# Fitting a small helical binder to an AraC-type protein

Our target was an AraC-type DNA-binding protein from Chitinophaga sp. CF418. The site centred on a short loop and the helices beside it, a largely hydrophobic patch with charged residues along its edge.

Here is the target: MELIEITSGTMVGFQSGFVHPDLKILRKLNHLVEIHFKENKAEAFYSEQLGISIKVLNKFLRTYKNTTLHKYIQNRVHAEAISLLIGTIVPIKLIAYELGYSDPAYFNRKFLKREQCTPRNFRGKNSLLK

And here is the starting minibinder, 63 residues long: QEEEEEEREMYIYLRILVRVARRLKKEGSEKSRRFIFSLFSDFARKFGPEPKEARKAYKEIFS

Predicted complex (target, then binder):
Amino acid sequence: MELIEITSGTMVGFQSGFVHPDLKILRKLNHLVEIHFKENKAEAFYSEQLGISIKVLNKFLRTYKNTTLHKYIQNRVHAEAISLLIGTIVPIKLIAYELGYSDPAYFNRKFLKREQCTPRNFRGKNSLLK
Amino acid sequence: QEEEEEEREMYIYLRILVRVARRLKKEGSEKSRRFIFSLFSDFARKFGPEPKEARKAYKEIFS
Repeated sequence: MELIEITSGTMVGFQSGFVHPDLKILRKLNHLVEIHFKENKAEAFYSEQLGISIKVLNKFLRTYKNTTLHKYIQNRVHAEAISLLIGTIVPIKLIAYELGYSDPAYFNRKFLKREQCTPRNFRGKNSLLK
Repeated sequence: QEEEEEEREMYIYLRILVRVARRLKKEGSEKSRRFIFSLFSDFARKFGPEPKEARKAYKEIFS
């Protein structure tokens, strides 16, 4: 298999069948985040599970994904928030709890800061349910 | 078609409701119990006198 030139965030592994050790770490991190992002947003949790310091993880993520561990986790949480807002009728307070927030008002403020509109308005404009 | 979409929407809502309710029950506070009750009440208000699954889940959580 040949790489189709530049893969977003994957700058190594142009050889067929070779998987760079850094890509294995990123795959493990992605797997852990997928399993745990709703219940654990702490960088330390992921660092401990991987046996890799937060500093080293941030270096990998900056190099390959142009992000930090904190942002990587928060981006996954936000992507799920959007998915639930546009693809379901789940009440916004319940979405906040599903995503692991104990305070729906905090979820609303974070969402507003990122999207420049409230979750309610975002749903009204973008829902895929008609 | 429309009924299938409503049923899918209801099932997704119920699945998330039950998951959150079970998590909140582990906290064991009176505030959590009142909130769980309100979640099931809101669900019943939207979908009518509950599907069997909702009633079973509520009883299991509070039994």

The binder's first helix made most of the contacts. Its E9, I12 and Y13 lay along the target loop from T88 to P91, while its I16, R19, V20, R23 and L24 faced the target helix carrying L94, Y97 and E98. The binder's second helix added F35, L39 and F47.

Every structure and binding outcome we will discuss was predicted by computer, and none was measured in an experiment. A script chose the mutations, applying them each time to the best design so far, which we will call the baseline.

## 1. E9Q and A54G

We began with E9Q and A54G, and predicted affinity increased greatly. The binder's E9 had rested against target I89 and L129. Glutamine kept those contacts, added T88, and hydrogen-bonded to the target backbone at G87 and I89. An amide can donate hydrogen bonds where a carboxylate cannot, which plausibly explains the gain. Position 54, in the binder's third helix, made no lasting contact, though its effect was not tested separately. Both mutations entered the baseline.

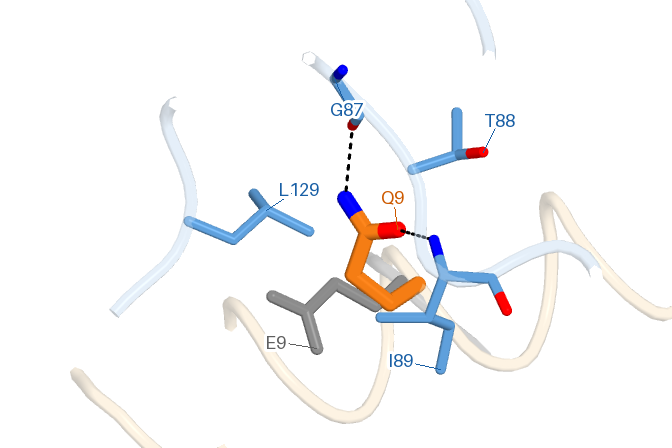
E9Q is shown with the old side chain in gray, the new one in orange, and target G87, T88, I89 and L129 in blue. Dashes in these pictures mark polar contacts in a single prediction; the text counts only contacts that most of the models share.

## 2. Q9R, Y13M and L24F

With Q9R, Y13M and L24F, predicted affinity decreased sharply. Arginine still reached target I89 and L129 but lost the backbone hydrogen bonds, a likely source of the damage. Methionine traded target L94 for V90, and phenylalanine stayed on Y97. The binder's I12 and F47 also came away from the target loop.

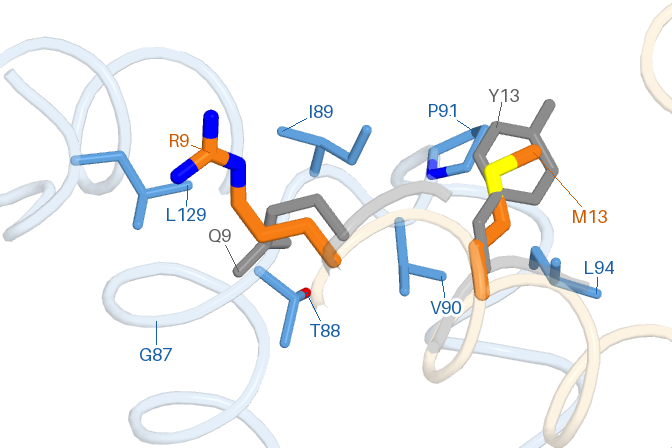
Q9R and Y13M appear beside target G87 through P91, L94 and L129.

## 3. Y13G and I16T

Next came Y13G and I16T, with a large decrease in predicted affinity. The tyrosine had covered target P91 and L94, and the isoleucine V90, L94 and E98. This design could not be placed reliably on the target, so we can only infer that removing a ring and introducing a small polar side chain cost too much hydrophobic packing.

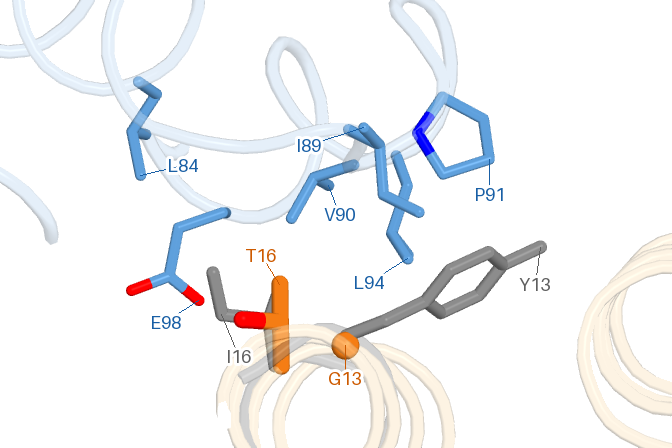
Y13G and I16T are shown with target V90, P91, L94 and E98.

## 4. I12Y and L39F

Combining I12Y with L39F decreased predicted affinity. Tyrosine added target L84 to the existing T88 contact, and phenylalanine settled against K93, L94 and Y97, where leucine had made only light contact. However, the binder's Q9 lost its packing against target T88 and I89. Perhaps the added bulk disturbed the fit at the loop.

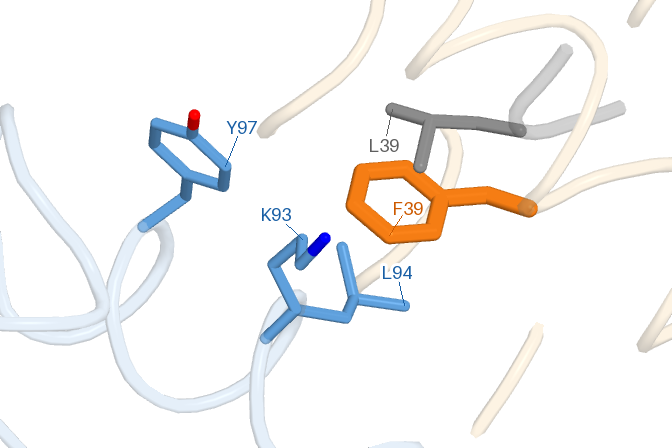
L39F is drawn against target K93, L94 and Y97.

## 5. I16K and F47E

When I16K and F47E were introduced, predicted affinity decreased steeply. The binder's I16 had sat against target V90, L94 and E98, and its F47 against target I89. No trustworthy arrangement emerged for the new complex. Both mutations brought charges to mostly nonpolar surroundings, where shedding their water would probably be costly.

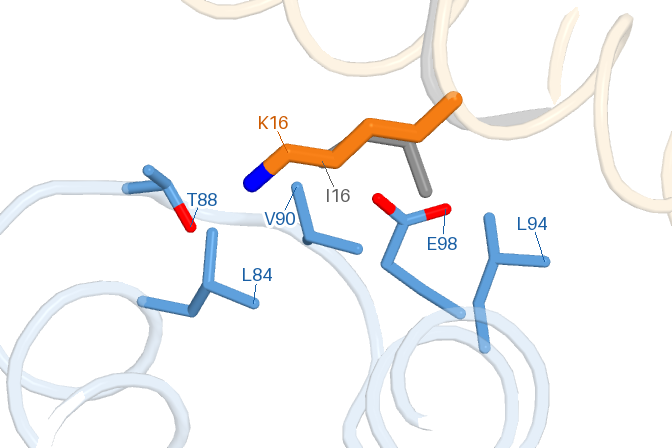
I16K is overlaid on the baseline's pose, among target L84, T88, V90, L94 and E98.

## 6. Q9H, V20I and F35E

The design carrying Q9H, V20I and F35E showed a large decrease in predicted affinity. Isoleucine kept valine's partners, and glutamate gained a salt bridge to target K93 and a hydrogen bond to Y97. But histidine lacked glutamine's bonds to the target backbone, and the binder's I16 left target L94. Those losses may have outweighed the new polar contacts.

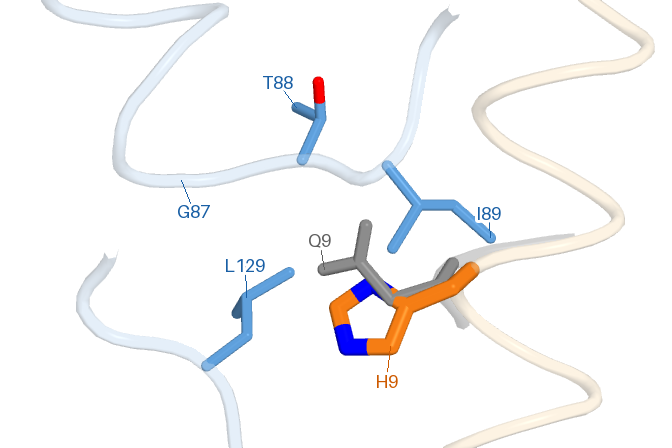
Q9H appears beside target G87, T88, I89 and L129.

## 7. I16A and R19W

I16A together with R19W greatly decreased predicted affinity, and the binder's placement became uncertain. Alanine would fill little of the space that isoleucine had occupied against target V90 and L94. Tryptophan could not reproduce arginine's salt bridge with target E98, so either mutation might have been responsible.

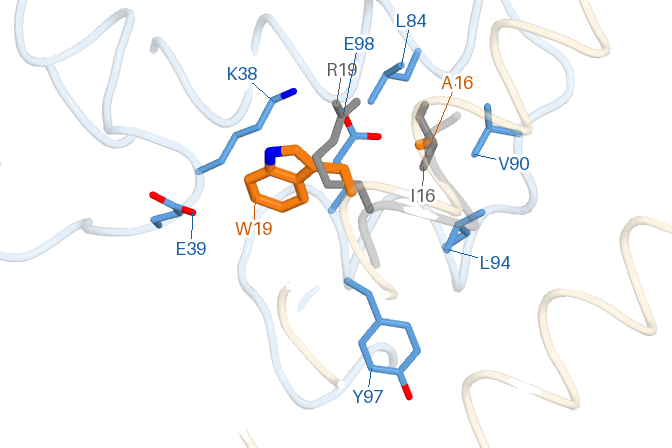
I16A and R19W are shown with target K38, V90, L94 and E98.

## 8. Y13W and F35I

With Y13W and F35I, predicted affinity increased. Tyrosine had contacted target P91 and L94, whereas tryptophan lay on I89 and P91, a nonpolar stretch of loop that may suit its broader ring. Isoleucine preserved the contact with target Y97.

Elsewhere, the binder's R23 gained a salt bridge to target E39, and its S38 a hydrogen bond to target K93, while its I16 and F47 loosened from target V90 and I89, respectively. We cannot divide the credit between the mutations, and both joined the baseline.

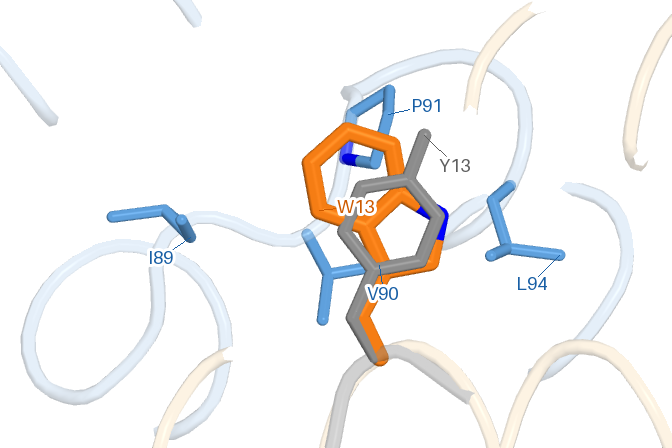
Y13W is drawn with target I89, V90, P91 and L94.

## 9. R19I and F47N

The next pair, R19I and F47N, decreased predicted affinity. Replacing arginine removed a positive charge near target K38, but also the salt bridge to E98, which isoleucine merely brushed. Asparagine gave up a faint contact with target I89. Although the binder's I16 regained target V90, the result suggests that the salt bridge was worth its nearby repulsion.

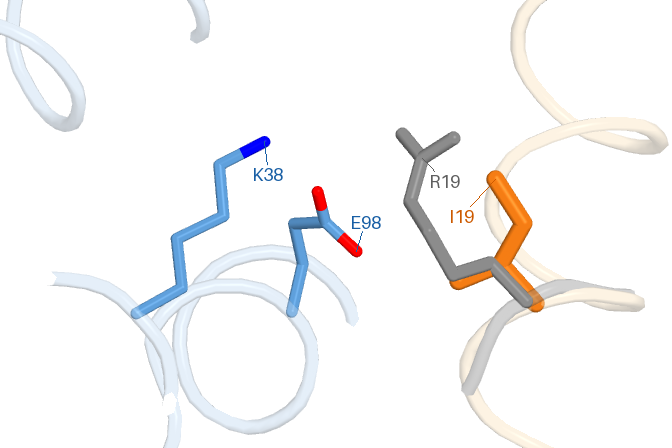
R19I appears with target K38 and E98.

## 10. Q9I, W13V and S38Y

After Q9I, W13V and S38Y, predicted affinity decreased sharply, leaving no dependable model of the contacts. Chemically, isoleucine's side chain could not replace the hydrogen bonds to target G87 and I89, and valine offered much less surface to I89 and P91. Tyrosine may also have been too long to bond to target K93 as serine had.

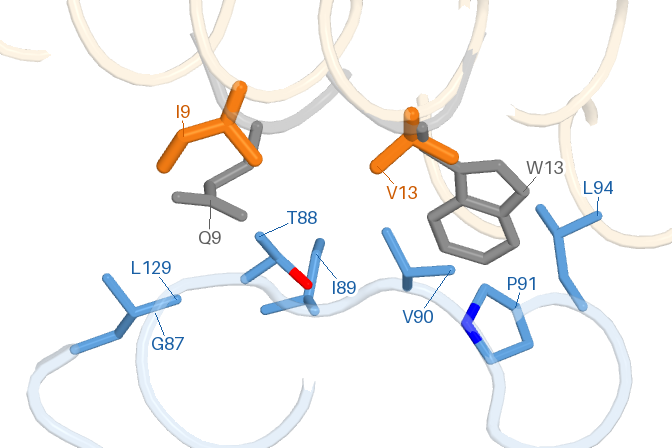
Q9I and W13V are shown along target G87 through P91, with L94 and L129.

## 11. E7Q, Y11K and R23K

E7Q, Y11K and R23K left predicted affinity essentially unchanged, so the baseline stayed. Binder positions 7 and 11 had no stable target partner before or after. Lysine retained arginine's salt bridge with target E39 but lost the one with E98, along with hydrogen bonds to the backbone of Y97 and E98. Those extra bonds were apparently dispensable, unless the other mutations compensated.

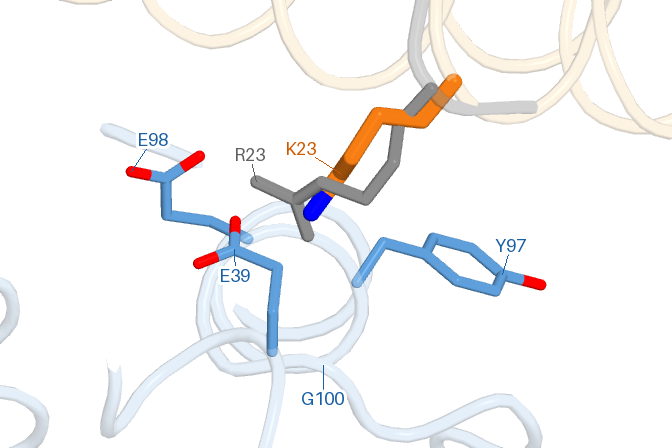
R23K is drawn among target E39, Y97, E98 and G100.

## 12. I12K and D42K

Two lysines, I12K and D42K, brought a decrease in predicted affinity. The first only grazed target G87 and T88, where isoleucine had packed against T88. The second touched target P91 but replaced a salt bridge to K93 with a like charge, probably an unfavorable exchange. The binder's S38 lost its hydrogen bond to that same target lysine.

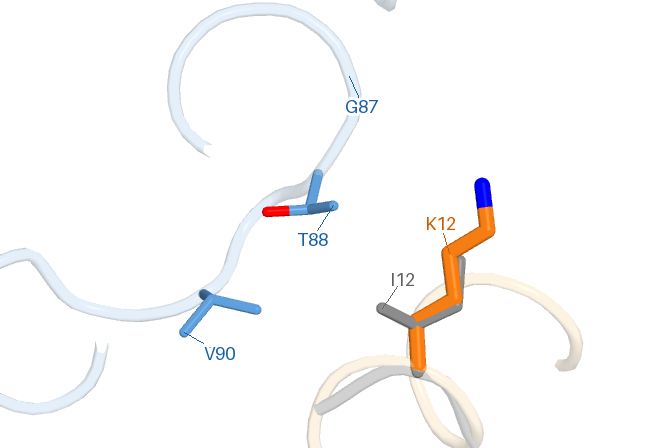
I12K appears beside target G87, T88 and V90.

## 13. R23M and I35W

For R23M with I35W, the decrease in predicted affinity was large. Methionine lost arginine's salt bridges to target E39 and E98 and its backbone hydrogen bonds. Tryptophan stayed on target Y97, but the binder's L39 no longer did. Since lysine had been tolerated at position 23, the missing charge is a reasonable suspect, as is crowding by tryptophan.

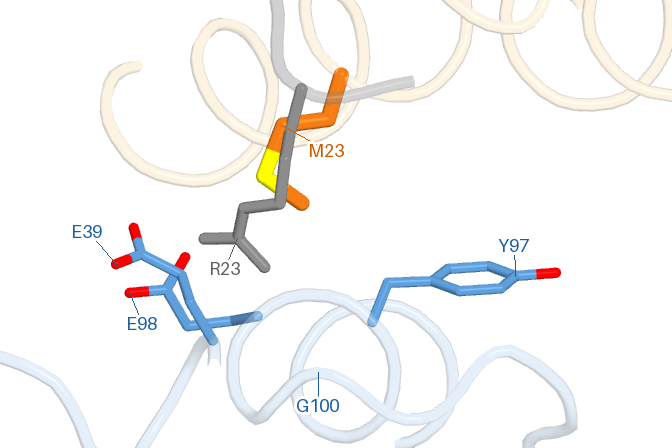
R23M is shown with target E39, Y97, E98 and G100.

## 14. R23K, E50L and F62L

R23K returned alongside E50L and F62L, and predicted affinity increased. Lysine kept only target E39 from arginine's partners, packing against it and forming a salt bridge. Binder position 50, in a loop, and position 62, in the third helix, made no persistent target contact in either form. The contacts therefore do not explain the gain, although the neutral result of design 11 hints at a role for the leucines. All three mutations were carried into the baseline.

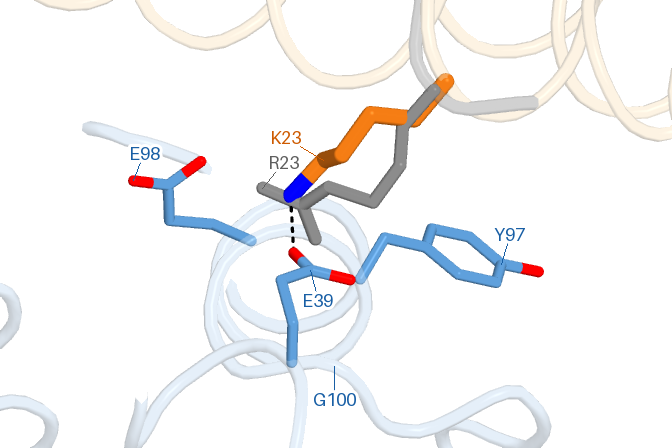
R23K appears near target E39, Y97, E98 and G100.

## 15. K23Y and L39N

Introducing K23Y and L39N decreased predicted affinity. Tyrosine lost the salt bridge to target E39 and found no steady replacement. Leucine had packed against target K93, L94 and Y97, which the polar asparagine only skimmed. Both losses could have mattered, despite renewed contact between the binder's I16 and target V90.

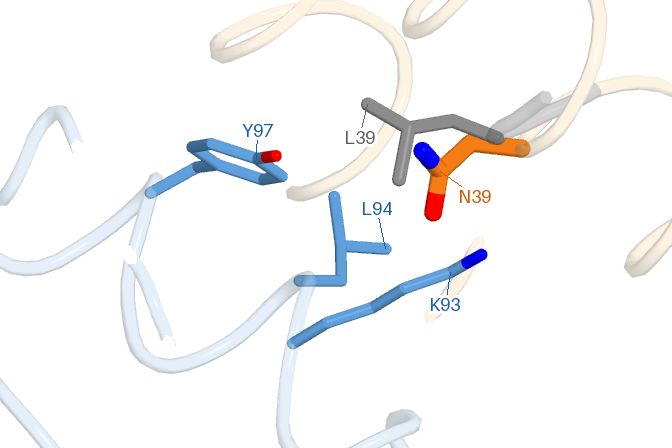
L39N is drawn beside target K93, L94 and Y97.

## 16. R19Y and F47Y

With two tyrosines, R19Y and F47Y, predicted affinity decreased greatly. At binder position 19, the ring leaned on target E98 but could not form arginine's salt bridge. At position 47, either ring hardly reached target I89. As in design 9, the lost charge pair seems the likelier cause, though both positions changed each time.

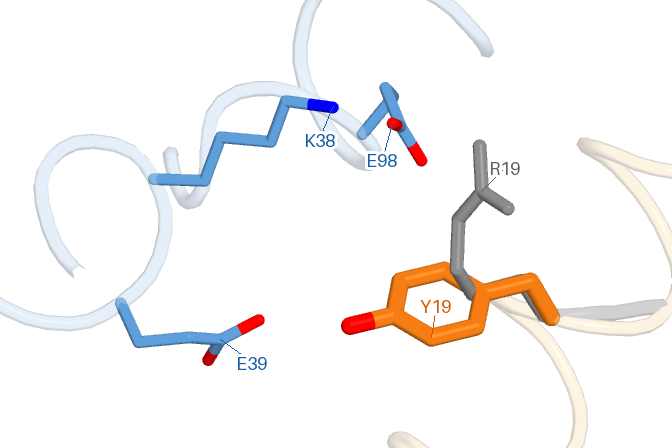
R19Y is shown with target K38, E39 and E98.

## 17. I16N and R19Y

Pairing I16N with R19Y produced a steep decrease in predicted affinity, and the complex could not be modelled with confidence. R19Y again removed the charge that had paired with target E98, but design 16 had held a defined pose despite that. This points to an added cost from placing a polar amide where isoleucine had met target L94 and E98.

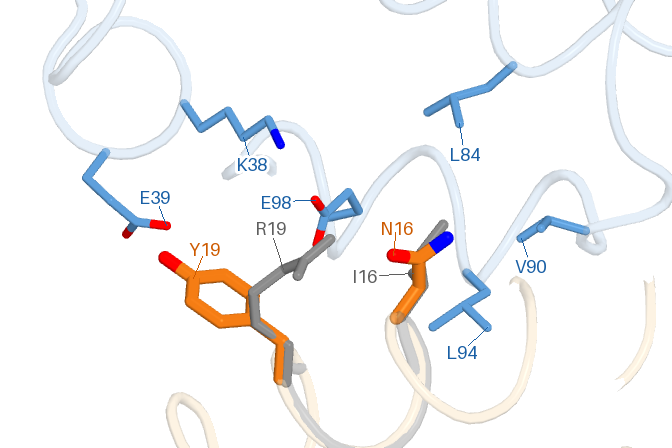
I16N and R19Y are superimposed on the baseline's pose, near target K38, V90, L94 and E98.

## 18. I16R and L17Y

I16R and L17Y followed, and predicted affinity decreased sharply. Isoleucine had packed against target L94 and E98, while leucine had just brushed L94. The new contacts could not be established. A long charged side chain beside a bulky ring may have fitted poorly here, even with the target's E98 nearby.

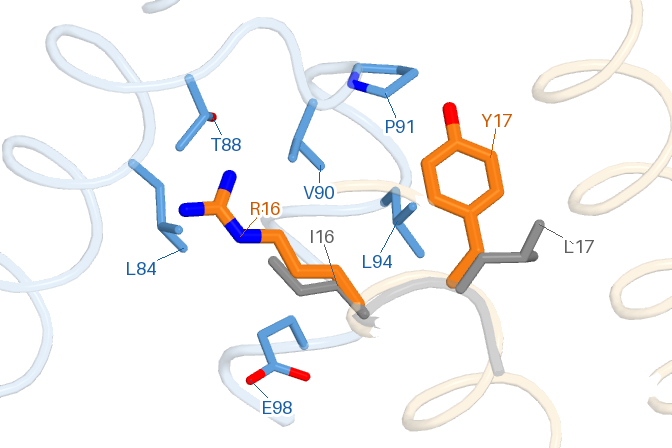
I16R and L17Y are laid onto the baseline's pose, with target V90, P91, L94 and E98.

## 19. Q9K, I12Y and L17W

Q9K, I12Y and L17W together gave a large decrease in predicted affinity, with no reliable binding geometry. Lysine removed the amide that had bonded to target G87 and I89, and the two rings added bulk near target T88 and L94. Any of these could have unsettled the first helix.

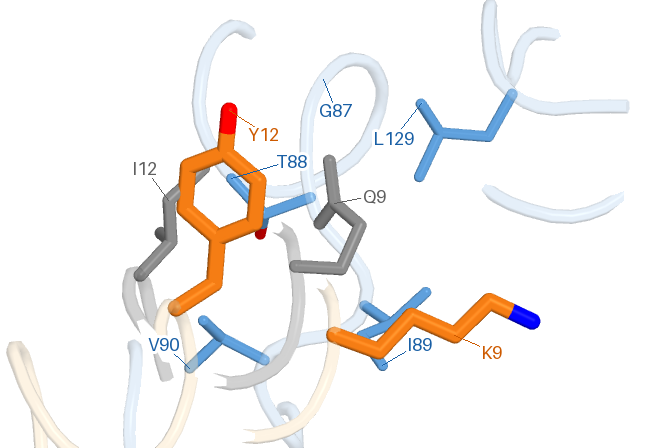
Q9K and I12Y appear beside target G87, T88, I89, V90 and L129.

## What this target wants from a binder

The best design overall was number 14, with predicted affinity far above that of the start and a confidently modelled interface. It carried E9Q, Y13W, R23K, F35I, E50L, A54G and F62L.

Here is its sequence: QEEEEEERQMYIWLRILVRVARKLKKEGSEKSRRIIFSLFSDFARKFGPLPKEGRKAYKEILS

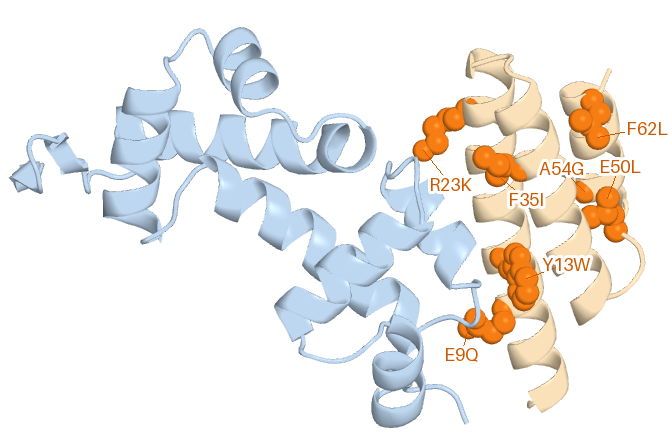
The whole final complex shows the target in pale blue and the binder in pale orange, with side chains that differ from the start as orange spheres.

So what should we take away? Mutations always came in groups, so each preference is an inference. Along the target loop, the predictions favor glutamine at binder position 9, bonding to the backbone of target G87 and I89. They also favor isoleucine at 12 against target T88, and a large aromatic at 13 over target I89 and P91.

Against the target's L94 and Y97, they favor aliphatic side chains of moderate size, here the binder's I16, V20, I35 and L39. Position 16 looked especially sensitive, since every design that made it small, polar or charged lost a reliable pose.

Around that patch, the predictions favor complementary polar partners: the binder's R19 for target E98, lysine or arginine at 23 for target E39, and the binder's S38 and D42 for target K93. They argue against removing those charge pairs, replacing the amide at 9, putting charges into the hydrophobic centre, or adding bulk that gains contacts at the expense of the fit along the loop.